Biochemist: The target is a putative phytoene synthase from Babesia ovis: MRIIGISSDEQIALGYVTNRSKYLLERLKAVEAMFNENVHRGIHELALTFKTMIYSILSCYKLVFGSVDANLRCHMRKTVFQFLAILKQSIETAPKSQLLPKHLAEIKQEMQEISHSFETFGLSFAPLLQEVFAT

The starting binder is a nanobody, numbered sequentially along its chain: QVQLQESGGGLVQAGGSLRLSCAASGSSISNNPVGWYRQAPGKQRELVAHSLSEYLTRYADSVKGRFTISRDNAKNTVYLQMNSLKPEDTAVYYCNANIYTEEHFGGSYWGQGTQVTVSS

Structural biologist: All structures and binding outcomes here are computed predictions, not measurements.

Biochemist: The first design changes the binder's CDR3, N to T at position 96 and N to A at 98. Keep or toss?

Structural biologist: Toss; predicted binding worsens sharply. Binder N98 hydrogen-bonds to target Q89, which N96 only grazes, and the mutant has no reliable placement. Alanine's side chain cannot make that bond, a plausible cause, but either mutation could be responsible.

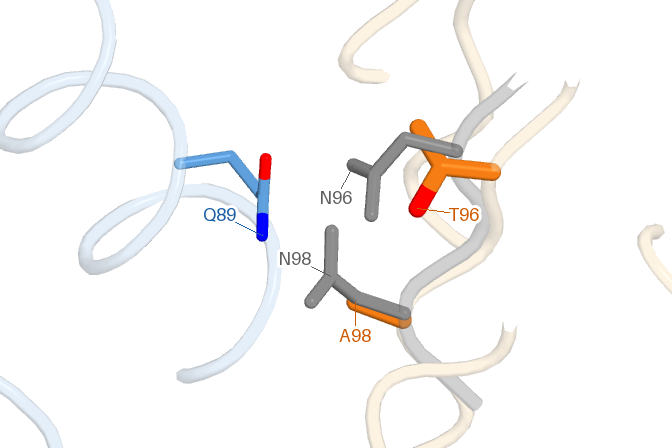
N96T and N98A beside target Q89, with old side chains gray, new ones orange and target residues blue. Each close-up shows one of several predicted models, with close polar atoms joined by dashes; some don't hold up in repeat predictions, and the text doesn't count them.

Biochemist: Is L to D at position 52, with L to Y at 56, a gain or a loss?

Structural biologist: A large predicted loss. Both CDR2 leucines rest against target F35; position 52 also meets target Q89, and 56 meets E32 and L46. The mutant docks unconvincingly. Burying a charge near phenylalanine may be costly, or the tyrosine may crowd its neighbours.

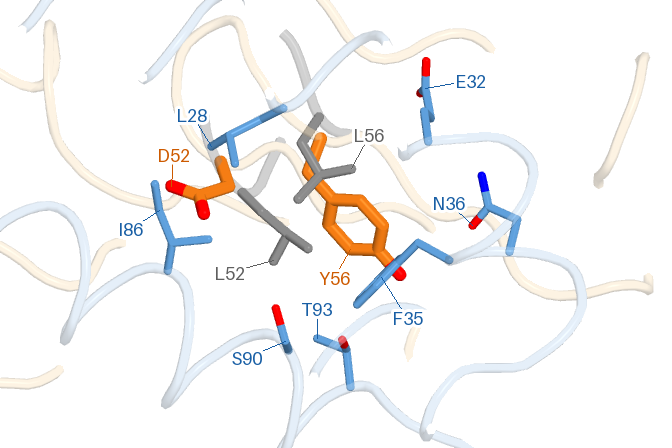
L52D and L56Y overlaid on the earlier pose, near target E32, F35 and S90.

Biochemist: Does N to S at position 98 compromise binding relative to the starting design?

Structural biologist: No, it's a predicted improvement, and becomes the current lead. Serine keeps the hydrogen bond to target Q89 with a shorter side chain, perhaps letting the binder settle differently. Binder P33 picks up target I86, while binder L56 and R58 lose their packing against target L46 and F35, respectively.

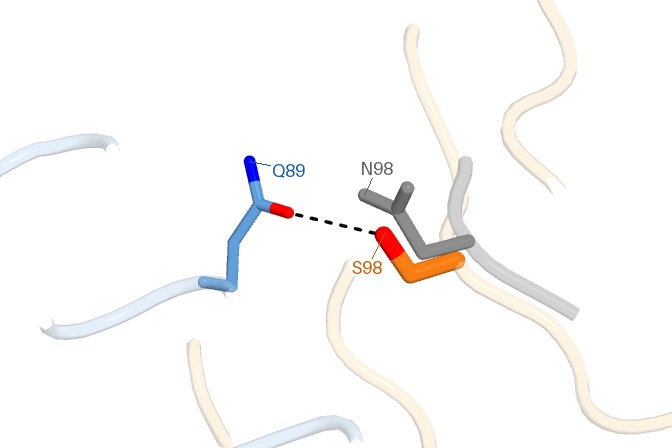
N98S beside target Q89.

Biochemist: S to N at position 30, plus N to Y at 96: keep or toss?

Structural biologist: Toss; modelled binding is far worse. Binder S30 in CDR1 only brushes target Q82, as binder N96 does target Q89, yet no dependable pose remains. Tyrosine may be too bulky there. Both designs altering N96 fare badly, though neither isolates it.

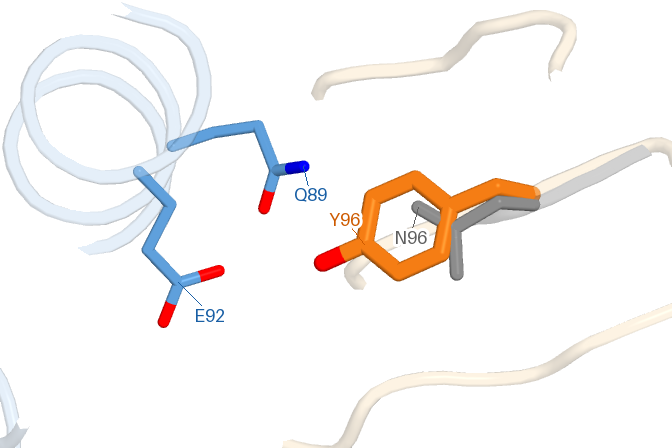
N96Y overlaid on the earlier pose, near target Q89 and E92.

Biochemist: Is Y to G at position 55 a gain or a loss?

Structural biologist: A large loss, by prediction. This CDR2 tyrosine lies against L25, E26 and K29 of the target. Glycine removes the ring and loosens the backbone, and placement becomes uncertain. The current lead may depend on that support.

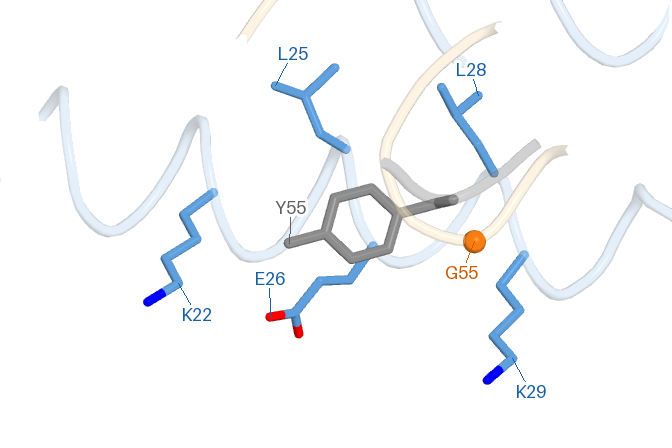
Y55G overlaid on the earlier pose, near target L25, E26 and K29.

Biochemist: Does L to P at position 52 compromise binding?

Structural biologist: Yes, severely, in the prediction. The current lead's leucine touches target Q89 and S90; with proline, no clear binding mode emerges. Proline reaches less far and constrains the backbone, so it may leave a gap or distort CDR2.

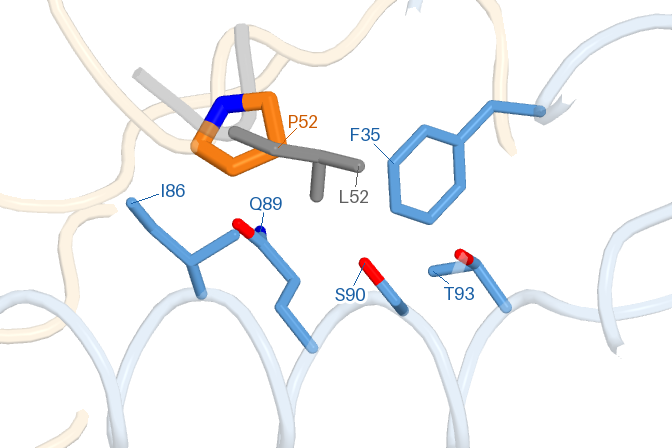
L52P near target F35, Q89 and S90.

Biochemist: G to E at position 106: keep or toss?

Structural biologist: Toss; expected binding falls steeply. This CDR3 glycine hardly reaches target K88, and the mutant cannot be placed reliably, so contacts don't explain it. The loop may need glycine's small size or backbone freedom.

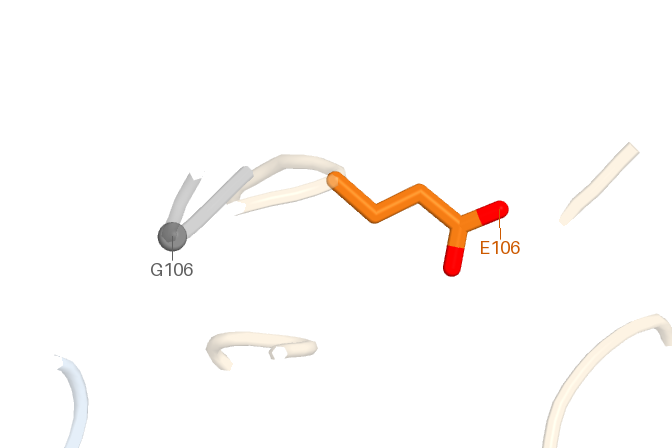
G106E overlaid on the earlier pose, with no target residue close enough to draw.

Biochemist: Is L to Y at position 52 a gain or a loss?

Structural biologist: A predicted gain, carried forward alongside S98. Tyrosine keeps target Q89 and S90, adds packing against F35 and T93, and hydrogen-bonds to T93. A ring tipped with a hydroxyl seems suited to this partly greasy, partly polar patch. Binder L56 also regains target L46, while binder R58 leaves target T93.

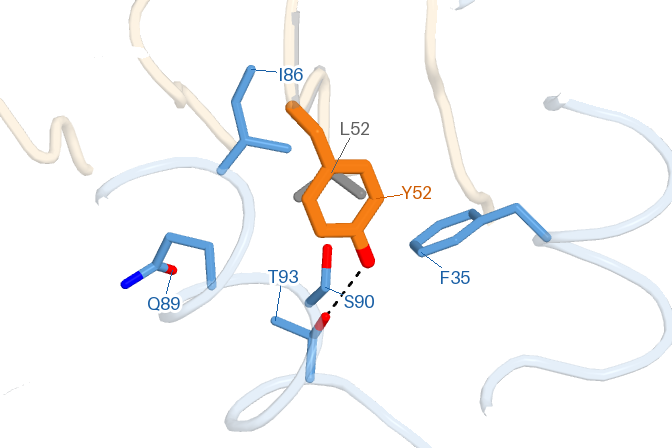
L52Y among target F35, Q89, S90 and T93.

Biochemist: Does P to L at position 33 compromise binding relative to the current lead?

Structural biologist: Yes, computed binding is much worse. The CDR1 proline nestles against A85, I86 and Q89 on a target helix, and leucine yields no trustworthy pose. The spot probably favors something compact and rigid.

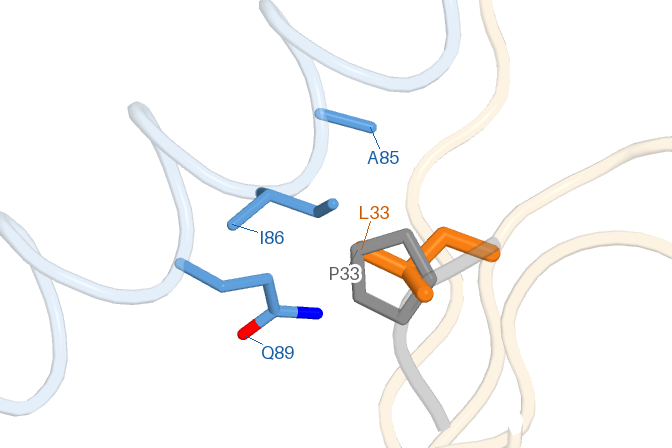
P33L beside target A85, I86 and Q89.

Biochemist: S to T at position 28, with Y to G at 55: keep or toss?

Structural biologist: Keep both; predicted binding improves. Position 28 in CDR1 makes no lasting target contact either way. Binder G55 gives up the ring's packing against target L25, E26 and K29, and merely skims K29 and E32. Meanwhile binder E102 gains target R77, and binder S98 and Y100 lose packing against target Q89 and K88, respectively.

Those contacts don't readily explain the gain. The same glycine fares badly in the earlier lead, so perhaps Y52 now anchors CDR2 enough to spare the ring at 55, or T28 helps indirectly. Neither mutation can take sole credit.

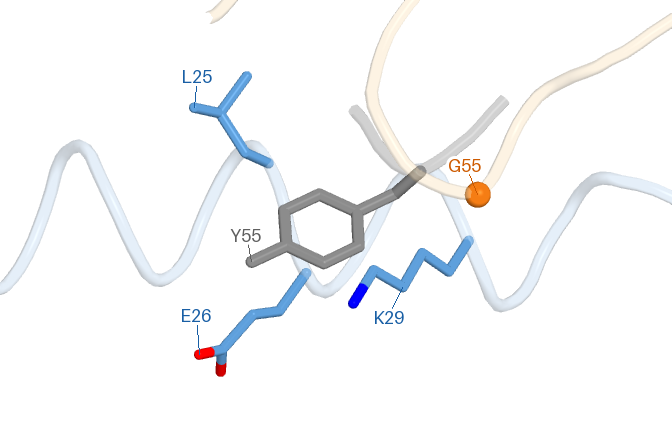
Y55G near target L25, E26 and K29.

Biochemist: Is N to R at position 31 a gain or a loss?

Structural biologist: A predicted loss. The CDR1 asparagine lightly touches target L25, Q82 and I86; arginine grazes only Q82. Binder P33 loses target I86, and binder Y100 trades target F81 for K88, although S98 regains packing against target Q89. The long, charged side chain may nudge the binder along that helix.

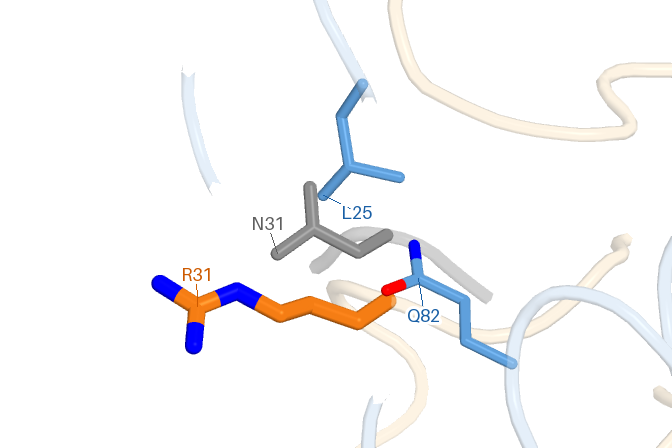
N31R near target L25 and Q82.

Biochemist: Does R to E at position 58 compromise binding?

Structural biologist: Yes, the modelled drop is large. This CDR2 arginine hydrogen-bonds to the backbone of target F35, and the mutant has no settled pose. Glutamate cannot donate such a bond, and its negative charge may sit poorly near a backbone carbonyl.

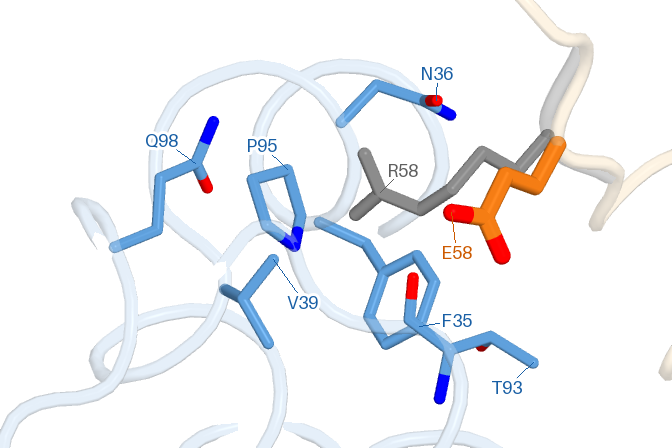
R58E overlaid on the earlier pose, near target F35, N36 and V39.

Biochemist: Y to S at position 52: keep or toss?

Structural biologist: Toss; predicted binding worsens greatly. No convincing complex forms. Serine retains a hydroxyl but is presumably too short to reach target T93 or replace the ring's packing against F35, Q89 and S90.

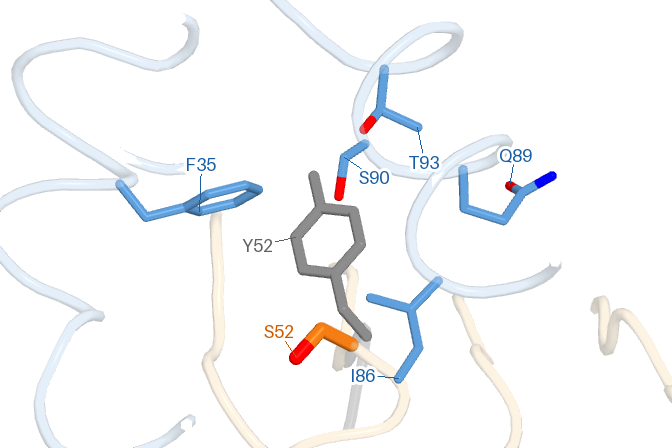
Y52S overlaid on the earlier pose, near target F35, Q89, S90 and T93.

Biochemist: And Y to F at position 52, gain or loss?

Structural biologist: A large computed loss. Phenylalanine still lies against target F35, Q89 and S90, but loses both the packing and the hydrogen bond with T93. Binder S98 regains packing against target Q89 without compensating. Only the hydroxyl is removed, which suggests that its link to T93 matters greatly in the current lead.

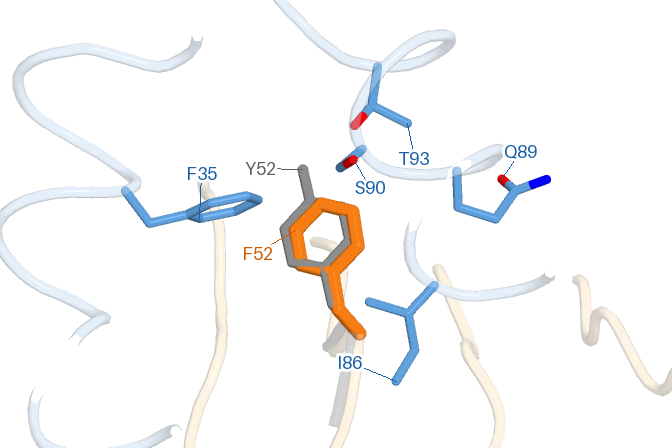
Y52F among target F35, Q89, S90 and T93.

Biochemist: Does N to V at position 31 compromise binding?

Structural biologist: Yes, binding is predicted to weaken. Valine sits more firmly against target Q82, but lacks asparagine's light touches on L25 and I86. As with arginine, binder Y100 trades target F81 for K88, and S98 regains packing against target Q89. Asparagine may help seat the binder despite its faint contacts.

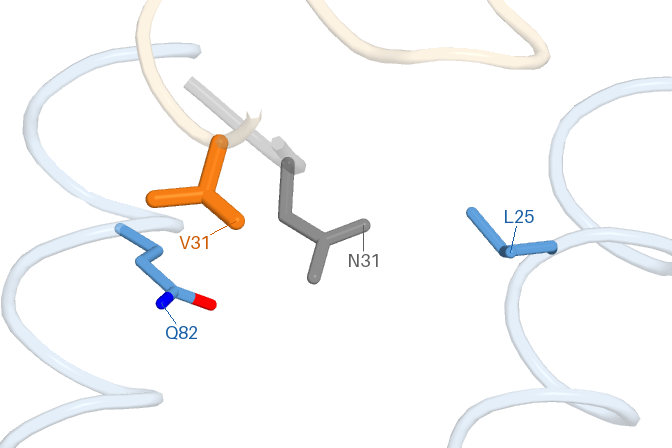
N31V near target L25 and Q82.

Biochemist: Which design is best overall?

Structural biologist: The one with S to T at 28, L to Y at 52, Y to G at 55 and N to S at 98. Its interface is confidently modelled, and its predicted binding is far better than the starting design's: QVQLQESGGGLVQAGGSLRLSCAASGSTISNNPVGWYRQAPGKQRELVAHSYSEGLTRYADSVKGRFTISRDNAKNTVYLQMNSLKPEDTAVYYCNASIYTEEHFGGSYWGQGTQVTVSS

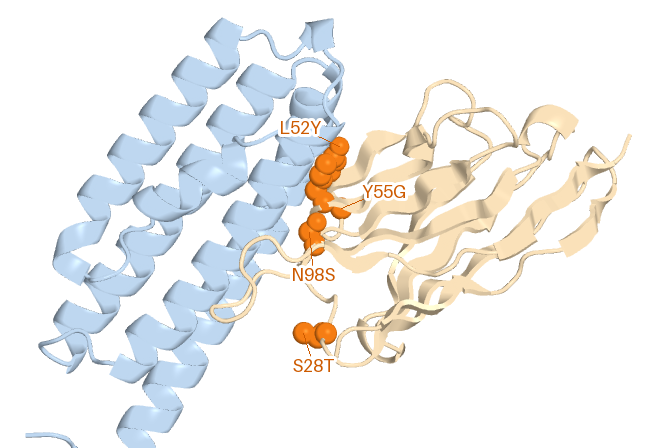
The final complex, with the target pale blue, the binder pale orange and side chains that differ from the start as orange spheres.

Biochemist: What does this target want from a binder?

Structural biologist: The predictions favor tyrosine at binder position 52, with its ring against target F35, Q89 and S90 and its hydroxyl bonded to T93. They also favor a small hydrogen-bonding residue at 98 facing target Q89, compact proline at 33, arginine at 58 for the target's backbone, and asparagine at 31.

Around these, binder L47 and H50 cover target T93, binder L56 supplies hydrophobic contact with target F35 and L46, and binder T57 hydrogen-bonds to target E32 and N36. In CDR3, aromatic Y100 and F105 lie against target F81 and L84, and E102 forms a salt bridge with target R77. None of these supporting positions is varied alone.

The predictions argue against dropping either the ring or the hydroxyl at 52, putting leucine at 33, or placing glutamate at 58 or 106. Changes at 96 deserve caution, and glycine at 55 is favored only in the design that also carries Y52 and T28.